# Fitting a minibinder to a Clostridium protein

The surface this minibinder covers combines an aspartate-rich helix, a patch of methionines and a strand with backbone available for pairing. It belongs to a Clostridium type I restriction enzyme R protein N-terminal domain-containing protein.

Target sequence: MSKELVKEKTLEFIKNELHFDETVVKDMPLKTYGLKTDDVADIIVEYHTDEEICPLIIVSCLSEDEEITEEALDKLMDLSDMTMAEYCIITNSKETQMYEYDGKENAYYLLNNLLTKEDIIEIMSEE

Starting binder: MRRLSEAMKQRKLLKLFAEFLKENGFSDEEAQDIVQLFPEFRVWLRKHGPNAKSPSSKTRDRR

The predicted pose of the binder on its target:
């Protein structure tokens, strides 16, 4: 399965299974967020505030034959940091990993489960 | 009622920092140039901060 097929499958998964229907954008140029780079994110999930539209999840898609390496993760985490996102997803369709940014440790944690929109809303409502 | 995400907190703080800089004699352009360094600082902290060697060995249970 090519990278493009993995990307299309992942887009549908994020919409249908993770419930991010209207806020999911494929092939997002990072210049859209004011960055000085030609990098393009495979998929971005956005959230809206009263003042702006912000990245929530940065997604990296690999071909089915590619392994999820530390280099691929590091590149994804760089994109997440530069866009000030909260979560990362990386997948080759055989394996899908989701990470959460921790601002106190300046590190990403691998999550035990993929989070839905409702899960993330509930987490953000915790006090 | 609603908790801000880490990214929302960072964005809000940066807006306040830009206002602080302008009150202290920086132009709008100068304040924005300084604030725009923060995403790069976030990358730097991940790679050079106290937790730089433990990214993928930690897990968090979220439900």
């Amino acid at each position: 399965m090519s990278k493009e097929l993995v990307k299309e499958k992942t887009l549908e998964f994020i919409k249908n299974e993770l419930h991010f229907d209207e806020t999911v954008v494929k092939d997002m140029p990072l210049k859209t967020y004011g960055l000085k780079t030609d990098d393009v994110a495979d998929i971005i999930v956005e959230y809206h505030t009263d003042e702006e539209i912000c990245p929530l999840i940065i997604v990296s898609c690999l071909s089915e034959d590619e392994e999820i390496t530390e280099e691929a993760l590091d590149k994804l985490m760089d994109l997440s940091d530069m866009t000030m996102a909260e979560y990362c997803i990386i997948t080759n369709s055989k394996e899908t990993q989701m990470y959460e940014y921790d601002g106190k440790e300046n590190a990403y944690y691998l999550l035990n489960n993929l989070l839905t929109k409702e899960d993330i809303i509930e987490i953000m409502s915790e006090e | 009622m609603r908790r801000l995400s880490e990214a929302m907190k960072q964005r809000k703080l940066l807006k306040l920092f830009a206002e602080f800089l302008k009150e202290n004699g920086f132009s709008d352009e100068e304040a924005q140039d300084i604030v725009q360094l923060f995403p790069e600082f976030r990358v730097w902290l991940r790679k050079h901060g106290p937790n730089a060697k433990s990214p993928s060995s930690k897990t968090r249970d979220r439900r």

The binder's 63 residues form two helices, loops and a short C-terminal strand. All structures and binding outcomes here are a model's predictions, not measurements. Each mutant alters the binder and is compared with the running best, initially the starting design.

## Ala7→His/Pro39→Phe/Thr59→Ile/Arg63→Tyr

Problem: What does added bulk in both helices and the tail do?

Solution: Predicted affinity falls. His7 hydrogen-bonds to the target's Met84 and Ala85 backbone, and Phe39 reaches target Leu35, but binder Arg3 and Gln10 lose hydrogen bonds.

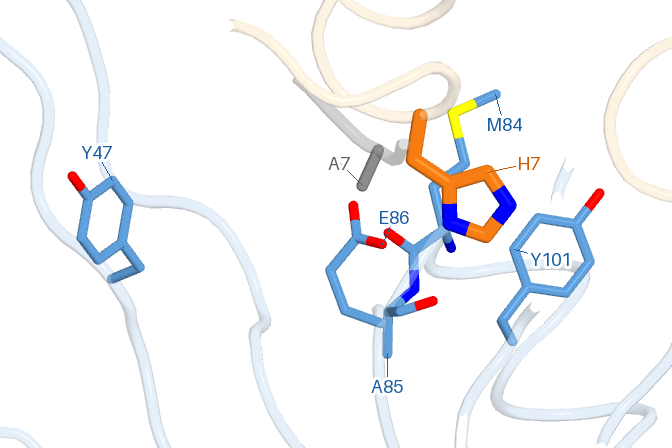
Ala7→His near target Met84, Ala85 and Glu86, with the old side chain gray, the new orange and the target blue. Here and below, any dashes link polar atoms that lie close in one sampled model; the description keeps to bonds found in a majority of the models.

## Arg11→His/Arg42→Ile/Arg62→Val/Arg63→His

Problem: What happens when arginines in the helices and tail are replaced?

Solution: Predicted binding is far weaker, with no reliable pose. Arg42 and Arg62 originally form salt bridges with target acids, so lost positive charge may contribute.

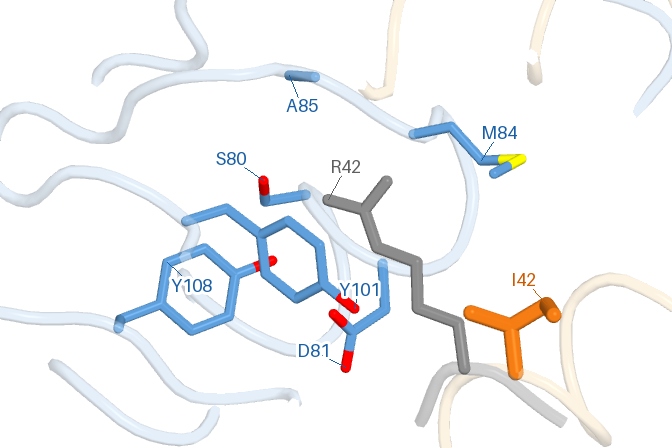
Arg42→Ile near target Asp81, Met84 and Tyr108.

## Glu6→Asp/Arg11→Met/Lys15→Arg/Pro39→Asn

Problem: How does a reworked first helix fare alongside asparagine in the second?

Solution: Computed binding goes down sharply, and the binder cannot be placed confidently. Methionine lacks the polar tip of Arg11, which hydrogen-bonds to the target's Thr83 backbone, but no mutation is isolated.

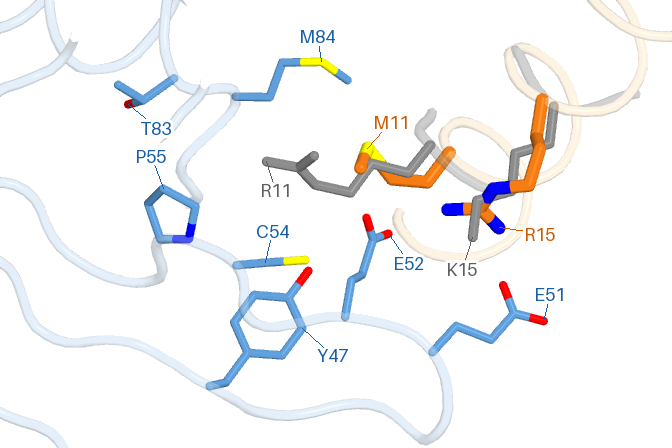
Arg11→Met/Lys15→Arg overlaid on the earlier pose, near target Glu51, Glu52 and Thr83.

## Met8→Ser/Lys47→Glu/Arg62→Tyr/Arg63→Leu

Problem: What follows from a smaller position 8 and less positive charge?

Solution: Predicted affinity decreases. Lys47 pairs with target Asp74 and Asp78, whereas Glu47 probably repels Asp78. In the tail, Tyr62 packs against the target but forfeits arginine's salt bridges.

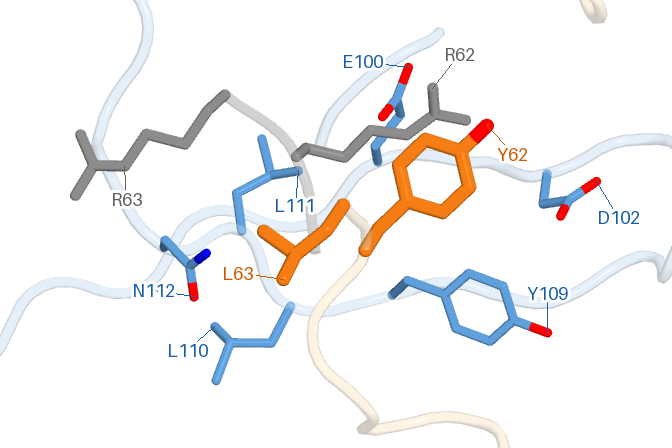
Arg62→Tyr/Arg63→Leu near target Glu100 and Leu111, with the old binder overlaid.

## Arg11→Phe/Pro39→His/Leu45→Asn/Arg60→Ser

Problem: How do rings in the helices combine with small polar residues elsewhere?

Solution: The mutant is inferior by the score, and its pose is uncertain. One possible cost is that serine cannot reproduce Arg60's salt bridges to target Glu100 and Asp102.

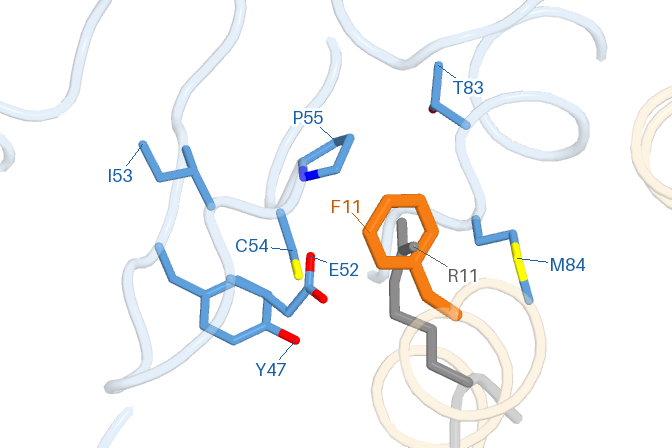
Arg11→Phe near target Cys54, Thr83 and Met84.

## Glu6→Asn/Arg11→Leu/Leu45→Phe/Asn51→Arg

Problem: What if the first helix sheds charges, the second gains a ring and a loop gains arginine?

Solution: Predicted binding is weaker. Leu11 still touches target Met84 but loses the hydrogen bond to Thr83, while Arg51 gives up asparagine's hold on target Glu105.

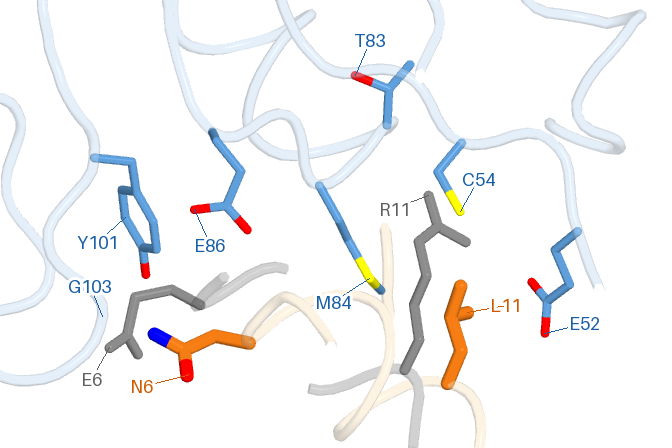
Arg11→Leu/Glu6→Asn near target Met84, Glu86 and Gly103.

## Arg3→Lys/Ser5→Asn/Arg46→Asn/Arg62→Lys

Problem: Do lysine and asparagine suit the chain's ends and second helix?

Solution: Computed binding goes down. The pose shifts, and Lys62 loses steady contact. Asn46 hydrogen-bonds to target Asp81 and Asn106, probably a poor exchange for arginine's salt bridges to target Asp74, Asp78 and Asp81.

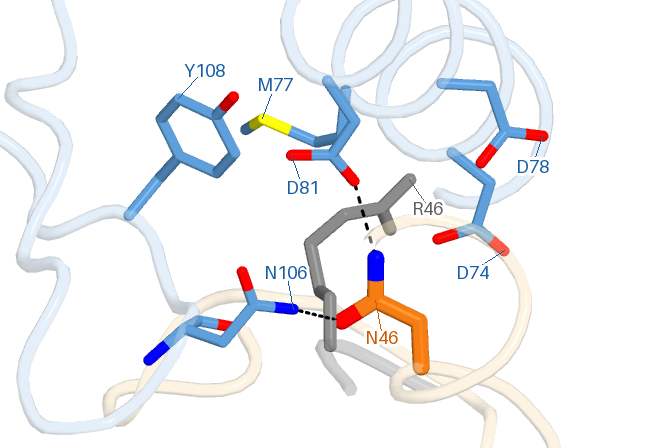
Arg46→Asn near target Asp74, Asp78 and Asp81.

## Ser5→Tyr/Arg11→Lys/Arg42→Met/Lys58→Tyr

Problem: What comes of adding tyrosines while exchanging helical arginines?

Solution: Predicted affinity is about unchanged, so the running best stays. Met42 only grazes target Asp81, but the pose shifts: binder Arg3 now pairs with that acid, and Lys11 with target Glu52. These salt bridges may compensate.

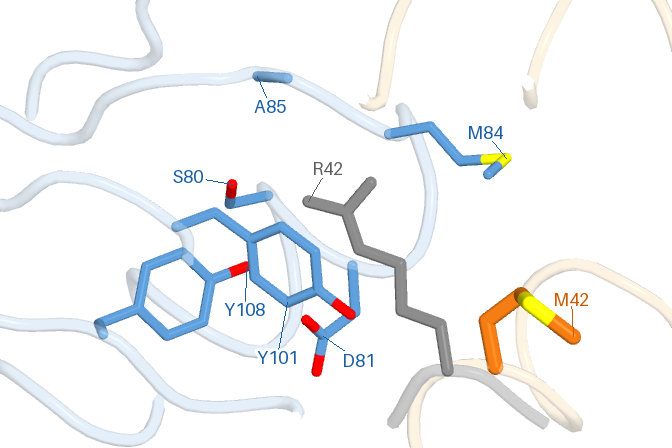
Arg42→Met near target Asp81, Met84 and Tyr101.

## Ser5→Val/Arg42→Pro/Asp61→Pro/Arg62→Trp

Problem: How do prolines and hydrophobic loop residues fare?

Solution: Predicted affinity falls steeply, and no dependable pose emerges. The charges that Arg42 and Arg62 offer the target disappear, and Pro42 may also distort the second helix.

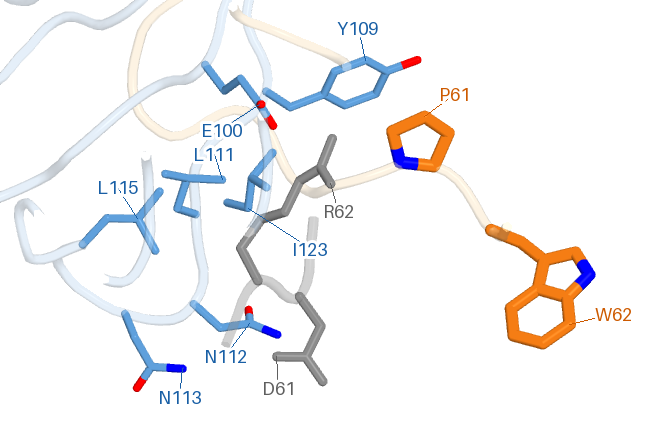
Arg62→Trp/Asp61→Pro overlaid on the earlier pose, near target Glu100 and Asn112.

## Glu6→Phe/Val43→His/Leu45→Tyr/Arg60→Lys

Problem: What do more aromatic helices and a strand lysine bring?

Solution: Predicted binding is weaker. The rings keep their predecessors' partners, but Lys60 retains only packing against target Tyr109, losing both salt bridges and backbone pairing.

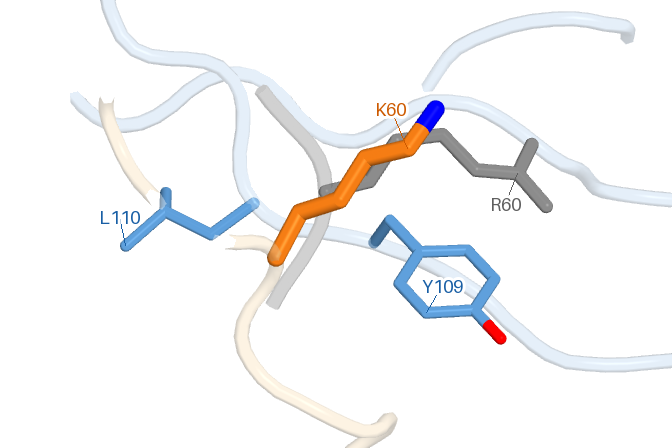
Arg60→Lys near target Tyr109 and Leu110, with the old binder overlaid.

## Glu6→Asn/Gln10→Lys/Lys47→Arg/Arg60→Lys

Problem: How does that strand lysine fare with polar helix mutations?

Solution: Predicted affinity decreases. Lys60 pairs with target Glu100 but not Asp102, suggesting that arginine's broader tip spans these acids better. Arg47 misses target Asp74, and Lys10 lacks glutamine's hydrogen bond to target Tyr101.

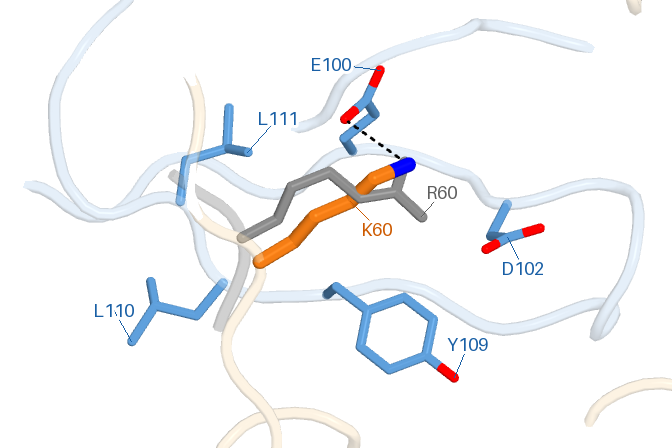
Arg60→Lys near target Glu100, Asp102 and Leu110.

## Met8→Trp

Problem: Does a large ring in the first helix matter?

Solution: Computed binding holds roughly level, and the mutation is not kept. Tryptophan rests against target Tyr47 as methionine does, without gaining partners.

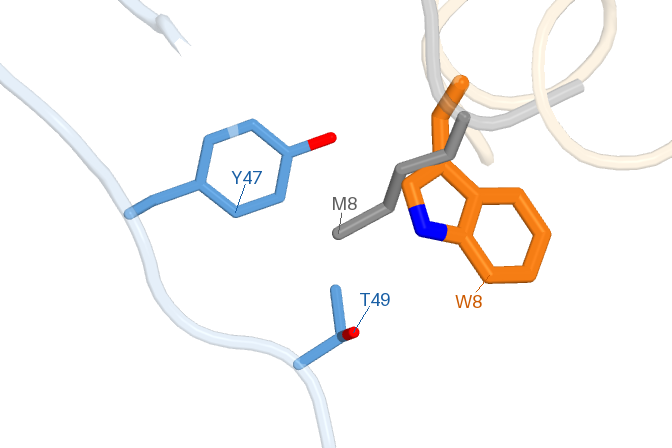
Met8→Trp near target Tyr47 and Thr49.

## Lys58→Ile/Thr59→Phe

Problem: What does a more hydrophobic strand do?

Solution: The mutant is comparable by the score and is not kept. Neither new residue contacts the target steadily, so Thr59's packing against target Leu110 seems to contribute little.

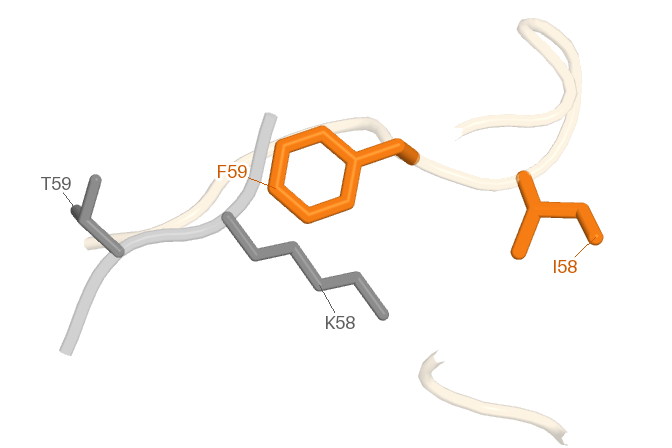
Lys58→Ile/Thr59→Phe with the old binder overlaid and no target residue near enough to draw.

## Met8→Tyr

Problem: How does tyrosine suit this first-helix position?

Solution: Predicted affinity hardly moves, and methionine stays. Tyr8 touches target Thr49 as well as Tyr47, with no evident benefit.

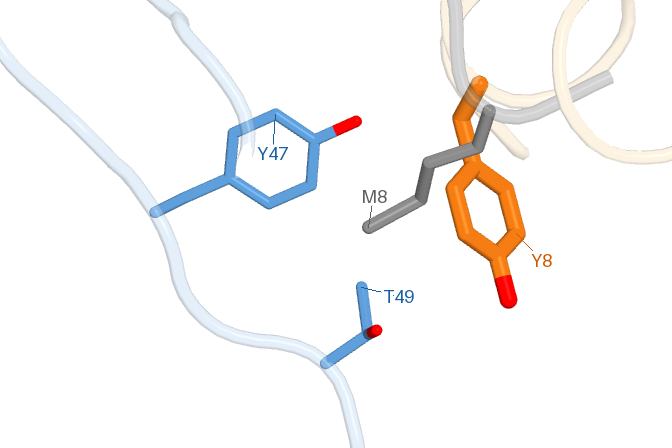
Met8→Tyr near target Tyr47 and Thr49.

## Arg11→Phe/Asn51→Ala

Problem: What if a helix position and a loop position turn nonpolar?

Solution: Computed binding goes down. Phe11 preserves packing against target Cys54 and Met84, but the hydrogen bonds to the target's Thr83 and Glu105 backbone vanish. Binder Lys15 also loses target Glu51, so packing apparently cannot replace these polar contacts.

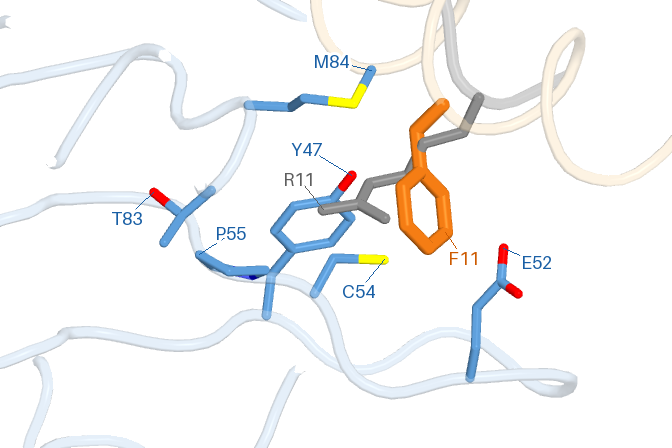
Arg11→Phe near target Glu52, Cys54 and Met84.

## Ser5→Gly

Problem: What does removing a side chain just before the first helix do?

Solution: Predicted affinity rises, making this the running best. Gly5 only brushes target Glu86, where serine packs, but binder Ala7 now packs there and Met8's backbone hydrogen-bonds to it. Glycine's flexibility may let the helix's first turn settle against this acid.

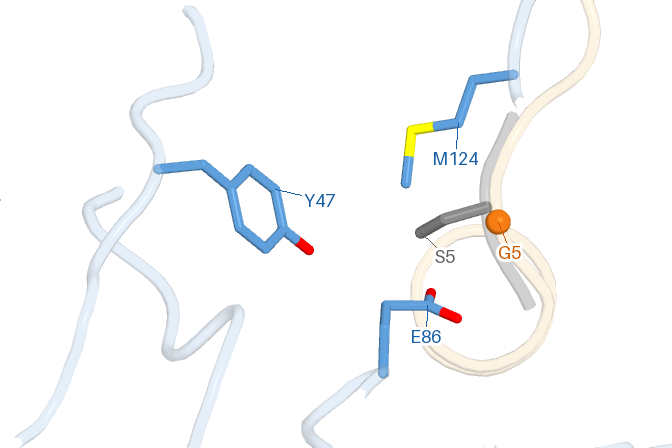
Ser5→Gly near target Glu86 and Met124.

## Gln36→Asn/Pro39→Leu

Problem: With Gly5 in place, how do a shorter amide and a leucine suit the second helix?

Solution: Predicted binding is stronger, and both mutations carry forward. Leu39 keeps proline's contacts with target Met82 and Met84. Asn36 edges toward the target's Gly34–Lys36 loop, and binder Asp33 pairs with target Lys36, although binder Arg42 loses its salt bridge. Leucine may suit the helix better, but its effect is not isolated.

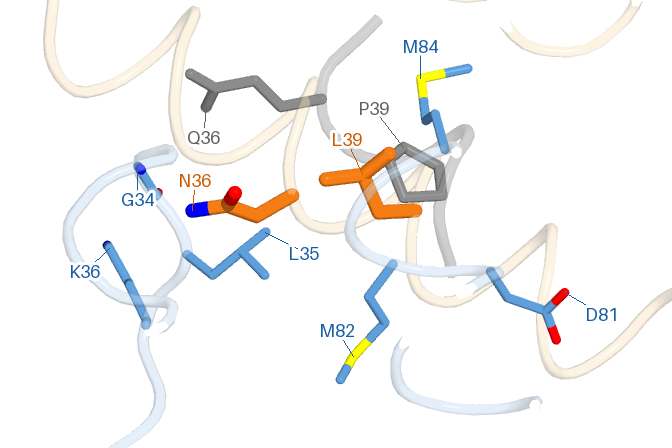
Pro39→Leu/Gln36→Asn near target Lys36, Met82 and Met84.

## Glu6→Ser/Ala31→Val/Gln32→Tyr/Ser56→Gly

Problem: What comes of trimming the first helix and a loop while adding bulk to the second helix?

Solution: Predicted affinity increases, giving a new running best. Ser6 keeps glutamate's hydrogen bonds to target Glu86 and Gly103 while removing a negative charge near target Asp102, plausibly easing repulsion. Where glutamine only skims the target, Tyr32 lies against target Lys36, which binder Asn36 now engages too. Val31 and Gly56 make little or no contact, and credit cannot be divided among the mutations.

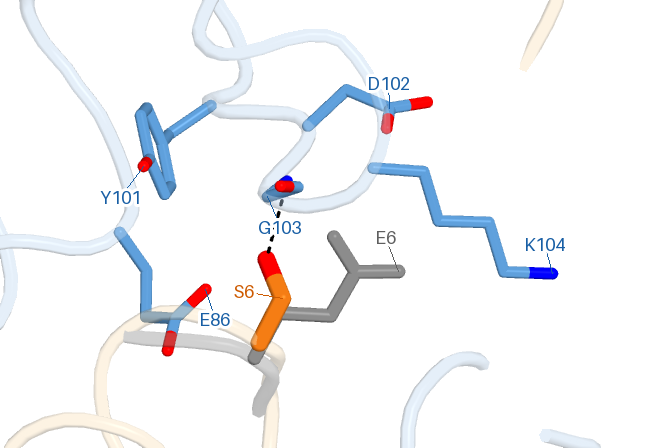
Glu6→Ser near target Glu86, Asp102 and Gly103.

## The resulting design

The overall best carries Ser5→Gly/Glu6→Ser/Ala31→Val/Gln32→Tyr/Gln36→Asn/Pro39→Leu/Ser56→Gly. Its predicted binding is far stronger than the starting design's, and its interface is modelled confidently.

Final binder: MRRLGSAMKQRKLLKLFAEFLKENGFSDEEVYDIVNLFLEFRVWLRKHGPNAKSPGSKTRDRR

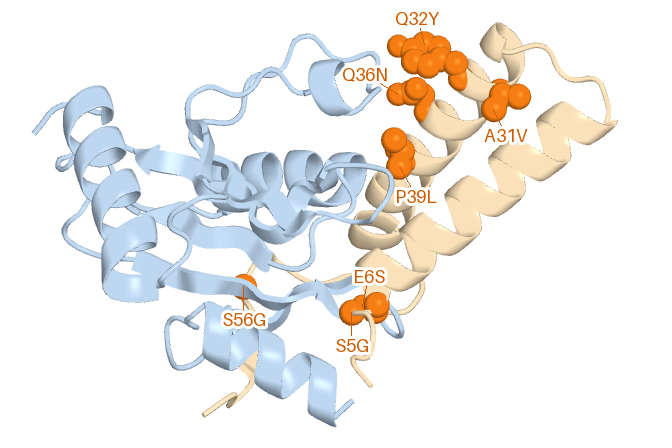
The final complex, with the target pale blue, the binder pale orange and mutated side chains as orange spheres.

## What this target wants

The predictions favor positive side chains facing the target's acids: binder Arg46 and Lys47 at the aspartate-rich helix, Lys15 at target Glu51 and Glu52, and Arg60 and Arg62 around target Glu100. The binder's strand also pairs with the backbone of target Leu110 and Asn112.

Around target Met84, they favor a hydrophobic binder Leu39, with Arg11 and Arg42 supplying both packing and hydrogen bonds. Small residues at binder positions 5 and 6 appear to suit target Glu86, while aromatic Tyr32, acidic Asp33 and polar Asn36 on the binder hold the target's Lys36 loop. Binder position 8 accepts methionine, tyrosine or tryptophan.

The predictions argue against acids at binder positions 6 and 47, uncharged residues at 11, proline at 42, and replacing Arg46, Arg60 or Arg62. These cautions are inferences, since each comes from mutants with several mutations.